User: How can a nanobody grip a surface where aromatic rings, which favor burial, lie among charged and polar groups that need water or a bonding partner? My target is a DUF5071 domain-containing protein from Planctomycetota.

Target sequence: MAIDVREHLPRDKFDIANAEALIALGHPAVSPVLPDLLEWLQDCNWPVSKPIGDFLTTLPNEMAPLIWTVLRGNDHVWKYWCIFRLISTMPADTAEQFRSELARLAEDPTETERQEELHEVAKDALNVLWPSDGG

Starting nanobody: QVQLAESGGGLVQPGGSLRLSCSASGGFDRIGIVGWYRQAPGKQRELVASINMKGSRRTNYADSVKGRFTISRDNVEKRVYLEMNNLKPEDTAVYYCNAELILGEYWGQGTQVTVSS

Computed backbone of the complex, before any changes:
């Protein structure tokens, strides 16, 4: 019997119980609602964002195309948190697709990207994912 | 490593006020989110207030403290504050500062707040 995962979408930013119920179902059961879960990272100071973000870090390949939808949009706050919480934790091979855009943000941000400090989080992510070493 | 230090706790009567302060040993400018949590005896640790340290500086509050508590950042002193007004006995707890960086989550040791007549 299929479980309707939409019944467990968080009802508000404090709804930890439903978030944890979805996380317990896991991948692939939650695949249809991954876009909805990503919306909870629009502001990562919400209580529900922490367990959801931690869970989404376990699904880098599934999240990568959804993250691109955010990066092509205009919500620079959401972009900040996608870089901070998700891209920065990816395996380097999955993260490679974002490297050029992170480099652009770090070195050539637009004014509005700079105001949201996307250049700083991009630099941090680049350093974590591809640390310059003596190698 | 970032080390967090809380200060400003103490004993206060109901209706009183306290201001908690959180500072970081190095790395303050790399923090993305600061949160104040509290844990009363026999209860789970709960978020009280949080603030985005970058961009828009958005804040969030638990319903139980809205209108009474204010979280803020002082860019000159490089501290995050929790102003607690109209304190009630149920606010009695150890209060913890939490900082999230891109690779790491750090906690202070906590400061006791006791609201009692």
């Amino acid at each position: 019997m299929a479980i309707d995962v939409r019944e467990h979408l968080p009802r508000d930013k404090f709804d930890i119980a439903n978030a944890e119920a979805l996380i317990a179902l896991g991948h692939p059961a939650v695949s249809p609602v991954l876009p909805d879960l990503l919306e909870w990272l629009q502001d990562c100071n919400w209580p529900v964002s922490k367990p959801i973000g931690d869970f989404l870090t376990t699904l880098p390949n599934e999240m990568a195309p959804l993250i691109w939808t955010v990066l092509r949009g205009n919500d620079h706050v959401w972009k900040y948190w996608c870089i901070f919480r998700l891209i920065s934790t990816m395996p380097a091979d999955t993260a490679e697709q974002f490297r050029s855009e992170l480099a652009r943000l770090a070195e050539d941000p637009t004014e509005t990207e700079r105001q949201e400090e996307l250049h700083e989080v991009a630099k941090d992510a680049l350093n974590v994912l591809w640390p310059s070493d003596g190698g | 490593q970032v080390q967090l230090a809380e200060s400003g706790g103490g004993l206060v009567q109901p209706g009183g006020s306290l201001r908690l302060s959180c500072s970081a040993s190095g790395g303050f400018d790399r923090i993305g989110i600061v949160g104040w949590y509290r844990q009363a005896p026999g209860k789970q640790r709960e978020l009280v207030a949080s603030i985005n340290m970058k961009g828009s500086r958005r804040t969030n509050y638990a319903d139980s403290v809205k209108g009474r508590f204010t979280i803020s950042r002082d860019n000159v002193e490089k501290r995050v504050y929790l102003e607690m007004n109209n304190l009630k006995p149920e606010d009695t707890a150890v209060y913890y500062c939490n900082a999230e960086l891109i690779l790491g989550e750090y906690w202070g040791q906590g400061t006791q707040v006791t609201v009692s007549s």

Reply: It has to cover the rings while satisfying their polar neighbors. At the start, the binder's CDR1 touches target C44 and W81, CDR2 spans target D43, N45 and E117, and CDR3 lies against helical residues including target F84 and V128. Numbering is sequential along each chain, without an antibody scheme. All structures and binding effects here are computed, not measured.

User: In the first round, how do the binder replacements G32→L, N52→I, L103→N and E105→D change affinity?

Reply: They are predicted to lower it sharply. Originally, binder G32 grazes target Y80, W81 and F84, N52 hydrogen-bonds to target D43 and N45, L103 rests on target V128, and E105 pairs with target K50. The variant cannot be placed reliably, so its contacts offer no explanation.

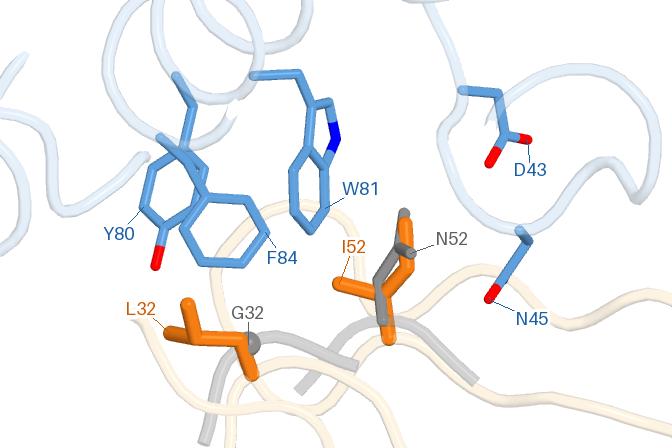
Binder N52→I and G32→L near target D43, N45, Y80, W81 and F84, with old side chains gray, new ones orange and target residues blue. Only one of the repeated predictions is pictured each time, with dashes for its possible hydrogen bonds; the text follows the consensus of the predictions, so the two can differ.

User: Is a variant with G32→F and I33→Q predicted to bind more strongly?

Reply: No, it appears to bind far more weakly, again without a dependable binding arrangement. In CDR1, a ring at 32 might crowd the target's aromatics, while glutamine might forfeit I33's packing against target C44 and W81.

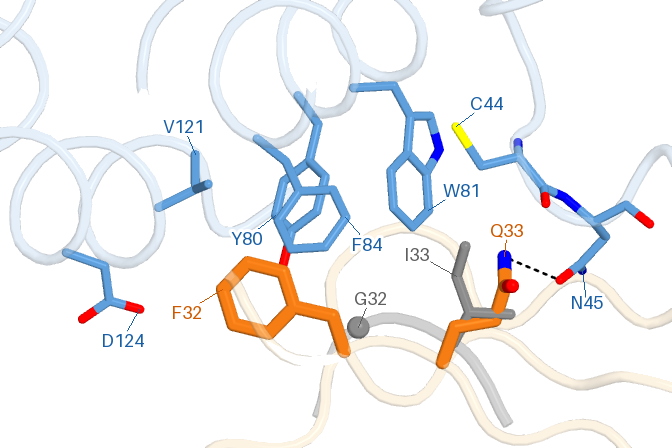
G32→F and I33→Q near target C44, Y80, W81 and F84.

User: What is the impact of I51→F and K54→M on binding strength?

Reply: Predicted strength decreases. In CDR2, either residue at 51 only brushes target N45. Methionine keeps K54's packing against target Y80 and E117 but, being uncharged, loses the salt bridge to target E120, which may contribute.

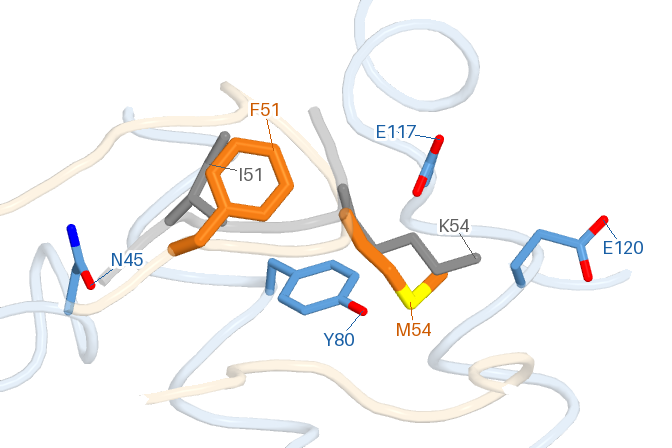
K54→M and I51→F near target N45, Y80, E117 and E120.

User: How do K54→R and I102→Y change affinity?

Reply: They probably lower it, by the prediction. Arginine hydrogen-bonds to target Y80 and moves the salt bridge from target E120 to D124. In CDR3, tyrosine retains target F84 and S88 but exchanges D124 and A125 for V128, perhaps fitting less snugly than isoleucine.

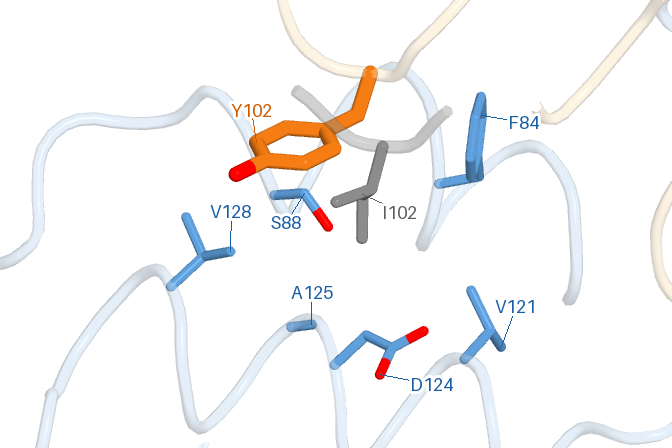
I102→Y among target F84, S88, D124, A125 and V128.

User: Should K54→R, R58→F, T59→V and L103→S give stronger binding?

Reply: No, computed binding is comparable, so the starting design remains the incumbent. Binder R54 pairs with target E117. F58 in CDR2 loses the salt bridge to target D43 but preserves the packing and the backbone bond to target N45. Binder 59 stays peripheral and S103 leaves target V128. A new hydrogen bond from binder S56 to target E116 may offset the losses.

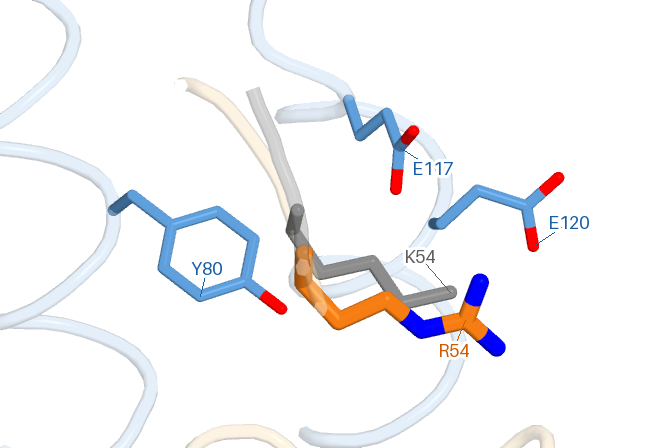
K54→R beside target Y80, E117 and E120.

User: What do S50→Y and E100→S do to binding strength?

Reply: Modelled strength falls steeply. Tyrosine in CDR2 still lies against target N45 but loses serine's hydrogen bond to its backbone. In CDR3, S100 gives up the salt bridge to target R85. Binder N52 and N60 also lose hydrogen bonds, suggesting a disturbed polar network.

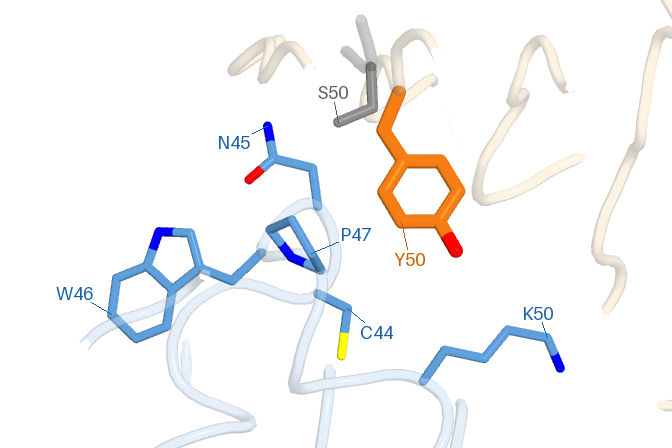
S50→Y near target C44, N45, W46 and P47.

User: How does affinity respond to K54→R, I102→Y, L103→N and G104→D?

Reply: It is expected to drop greatly. Binder R54 and Y102 repeat their earlier joint contacts, N103 moves from target V128 to T89, and binder D104 finds no lasting partner. The added polar pair seems to deepen the loss, though neither can be singled out.

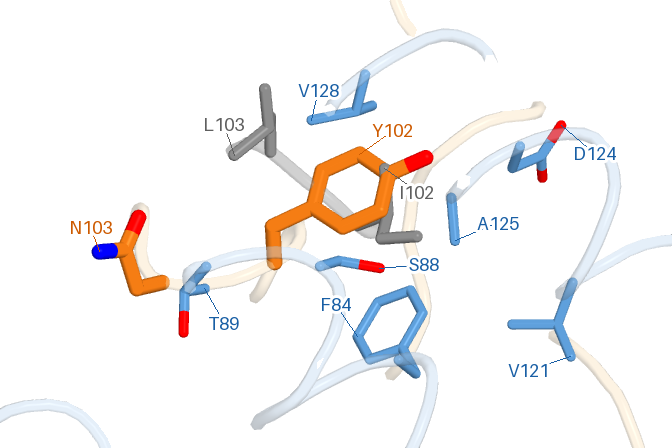
I102→Y and L103→N near target F84, S88, T89 and V128.

User: Is binding predicted to be stronger with G32→M, S50→L, N52→V and G55→K?

Reply: No, it appears weaker. Methionine reaches target F84, and lysine adds packing against target E117. However, the nonpolar side chains at binder 50 and 52 cannot make the former hydrogen bonds around target D43 and N45, plausibly outweighing those gains.

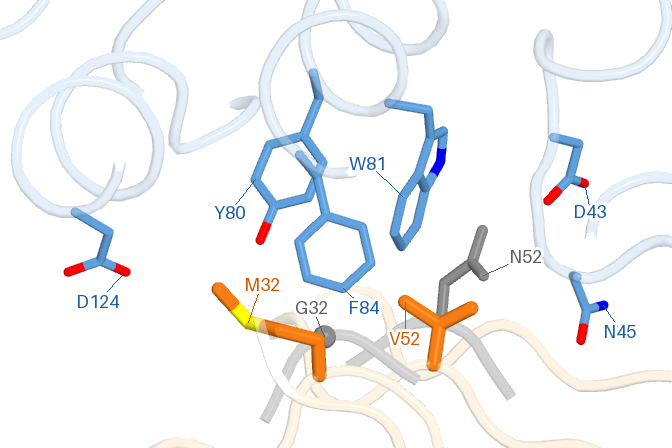
N52→V and G32→M near target D43, N45, W81 and F84.

User: Identify the effect of L103→V and E105→W.

Reply: Computed binding strength decreases. Valine keeps contact with target V128, while tryptophan rests against target K50 without glutamate's salt bridge. Binder E100 also loses its bridge to target R85, so weaker charge pairing in CDR3 is a possible cause.

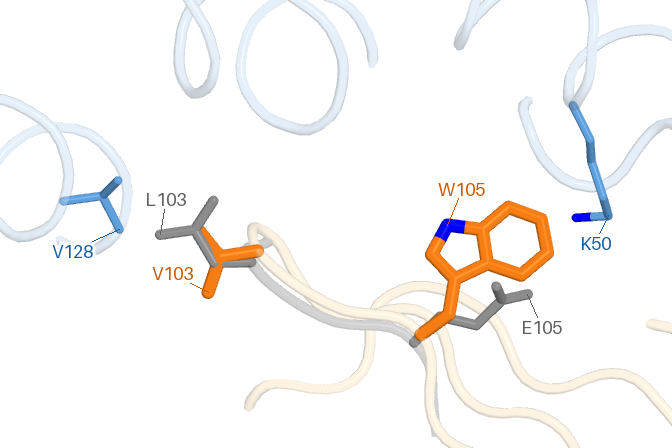
L103→V and E105→W with target K50 and V128.

User: How do G32→A and I33→L change affinity?

Reply: They are predicted to raise it, and this variant becomes the incumbent. Alanine nestles against target Y80, W81 and F84, which glycine hardly reaches, so its methyl probably fills a small hollow. Leucine shifts position 33 from target C44 and W81 to N45. Binder R30 also gains a salt bridge to target D124, and S50 a hydrogen bond to target N45. The credit belongs to the pair.

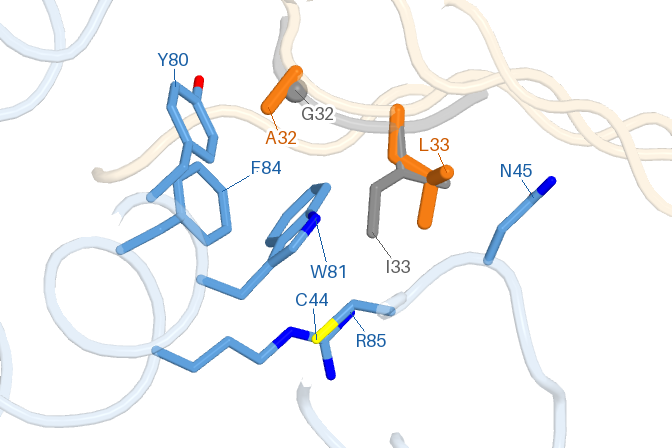
I33→L and G32→A near target C44, N45, Y80, W81 and F84.

User: Does adding L33→F and I102→K strengthen predicted binding?

Reply: No, it appears far weaker, and the variant's placement is uncertain. Phenylalanine may be too bulky beside target N45, and lysine brings charge where isoleucine packs against target F84 and A125, but both explanations are conjecture.

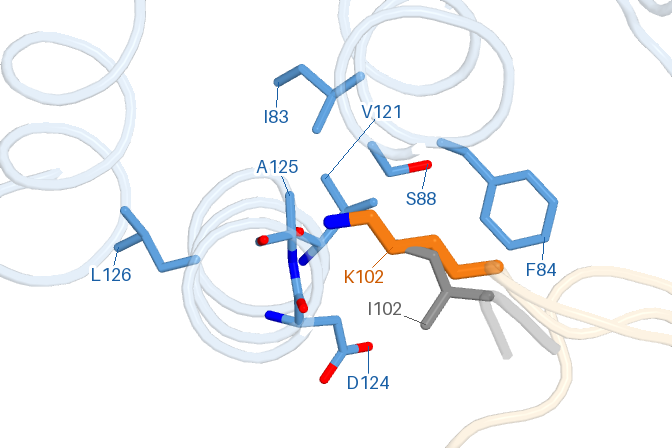
I102→K, with the variant overlaid on the earlier design's pose, near target F84, S88, D124 and A125.

User: What is the impact of S50→R and K54→G?

Reply: Predicted binding strength declines. Arginine trades serine's hydrogen bond with target N45 for one to the backbone of target C44. Glycine removes the side chain lying against target Y80 and E117, and binder G55 and R57 lose their bonds to that glutamate, suggesting a loosened CDR2.

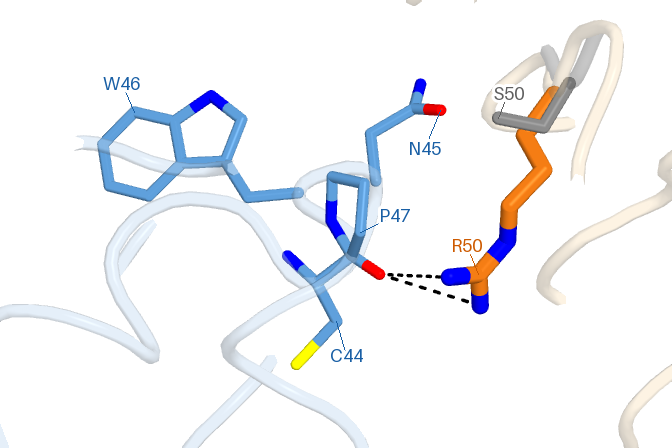
S50→R beside target C44, N45, W46 and P47.

User: How do L33→E and S50→N alter affinity?

Reply: Modelled affinity falls sharply. Glutamate still contacts target N45, and asparagine even adds a hydrogen bond to that residue's backbone, so these contacts explain little. Partly burying a carboxylate could be costly, and binder K66 now approaches the like-charged target K13.

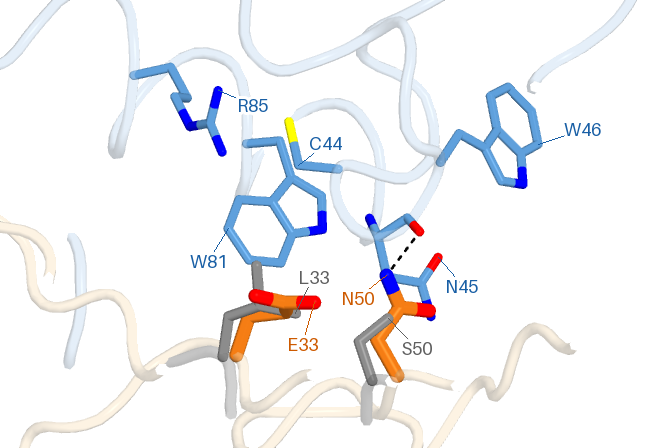
L33→E and S50→N near target C44, N45, W81 and R85.

User: Is the variant with N52→T and S56→A predicted to bind more strongly?

Reply: No, it appears comparable, and the incumbent stays. Threonine exchanges a hydrogen bond to target D43 for packing against target W81. Alanine settles against target V77, which serine only skims. The small nonpolar gains may balance the lost bond.

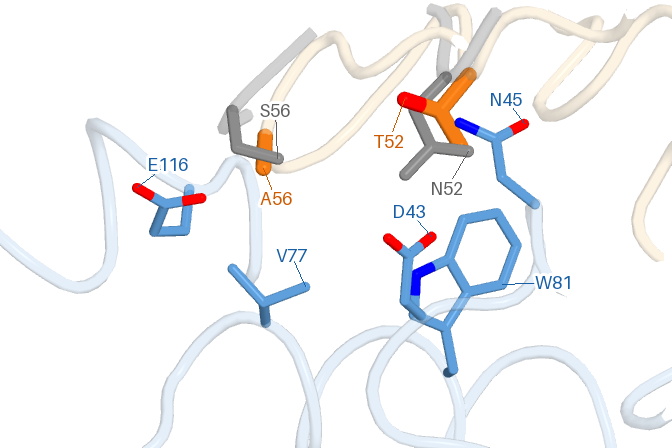
N52→T and S56→A near target D43, V77, W81 and E116.

User: What happens to binding strength with L33→H and G55→Y?

Reply: It decreases greatly in the prediction. Histidine touches target C44 and hydrogen-bonds to target N45, while tyrosine covers target V77 and E116. The losses apparently matter more: binder 55's backbone bond and binder R57's salt bridge to target E117, and binder A32's packing against target Y80.

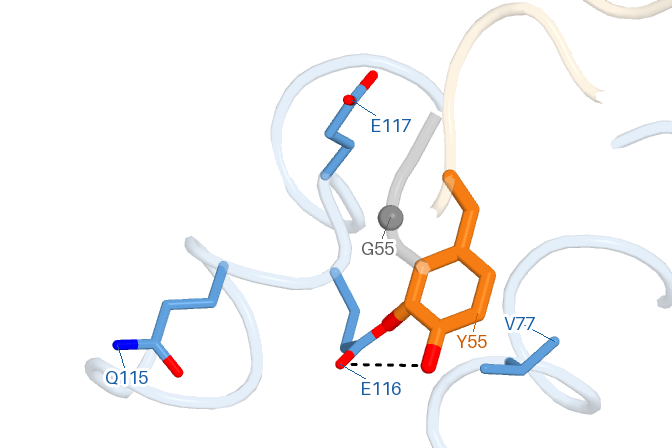
G55→Y near target V77, Q115, E116 and E117.

User: How do N52→T and S56→T change affinity?

Reply: They are expected to raise it, making this the incumbent. Binder T52 loses the bond to target D43, but T56 hydrogen-bonds to target E116 through both backbone and side chain, where serine scarcely touches. Binder K54 takes over from R57 in pairing with target E117. Since N52→T with alanine at 56 is merely comparable, threonine at 56 seems to make the difference.

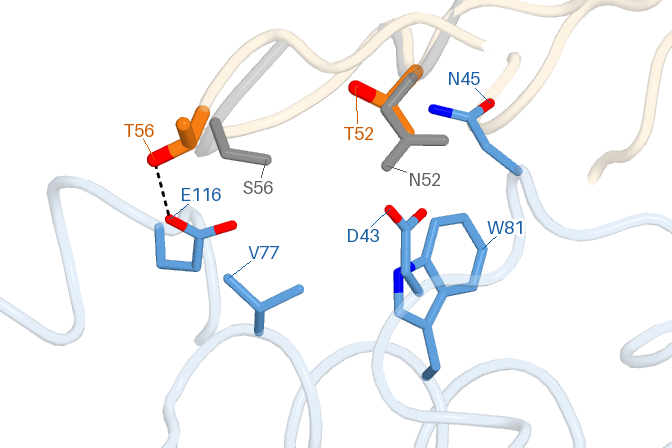
N52→T and S56→T near target D43, N45, W81 and E116.

User: Do R30→K, R57→I, E100→L and G104→A give stronger predicted binding?

Reply: Yes, it appears stronger, and all four are kept. K30 in CDR1 forms a salt bridge with target D124, which the incumbent's R30 no longer holds. L100 sacrifices the bridge to target R85 but stays against target F84, a suitable neighbor for leucine. Binder 57 and 104 make no persistent contact before or after, while binder L103 gains target T89. No replacement can be credited alone.

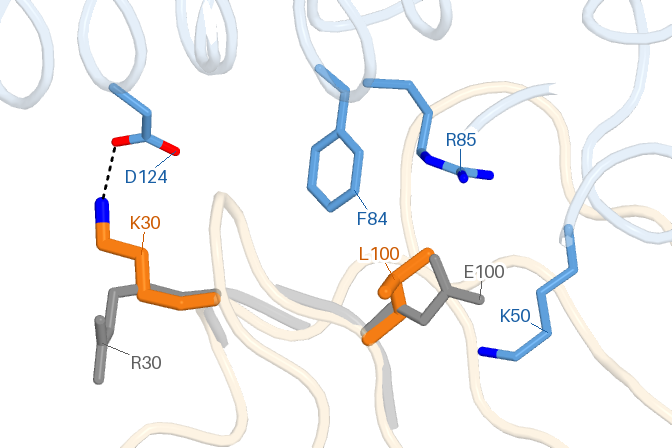
E100→L and R30→K near target K50, F84, R85 and D124.

User: Which design is best overall?

Reply: That last variant, predicted to bind far more strongly than the start, with a confidently modelled interface. It carries R30→K, G32→A, I33→L, N52→T, S56→T, R57→I, E100→L and G104→A.

Final nanobody: QVQLAESGGGLVQPGGSLRLSCSASGGFDKIALVGWYRQAPGKQRELVASITMKGTIRTNYADSVKGRFTISRDNVEKRVYLEMNNLKPEDTAVYYCNALLILAEYWGQGTQVTVSS

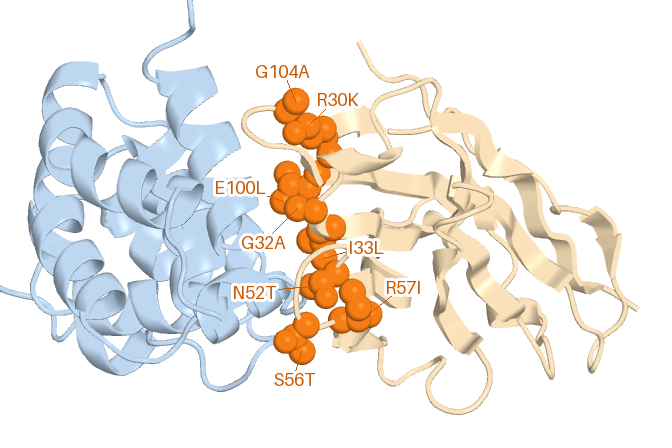
The whole final complex, with the target pale blue, the binder pale orange and side chains that differ from the start as orange spheres.

User: So what does this target want from a binder?

Reply: The predictions favor modestly sized aliphatic side chains for packing: binder A32 against target Y80, W81 and F84, L33 against target N45, L100 and I102 around target F84, and L103 on target T89 and V128. Framework L47 covers target P47.

They also favor well-placed polar partners. Binder S50, framework N60 and the backbone of R58 hydrogen-bond to target N45, while binder G55 and T56 engage target E117 and E116. The long side chain of binder K54 lies along target Y80 and E117. Binder K30, R58 and E105 meet opposite charges at target D124, D43 and K50, although not every salt bridge is essential: those at binder 58 and 100 can disappear without a net predicted loss.

The predictions disfavor variants with large residues at binder 32, 50 or 55, polar or aromatic ones at 33, and tyrosine or lysine at 102. Those replacements all come in combinations, so each warning is tentative, but together they point toward compact side chains that fill gaps while leaving room for the hydrogen bonds around target N45, E116 and E117.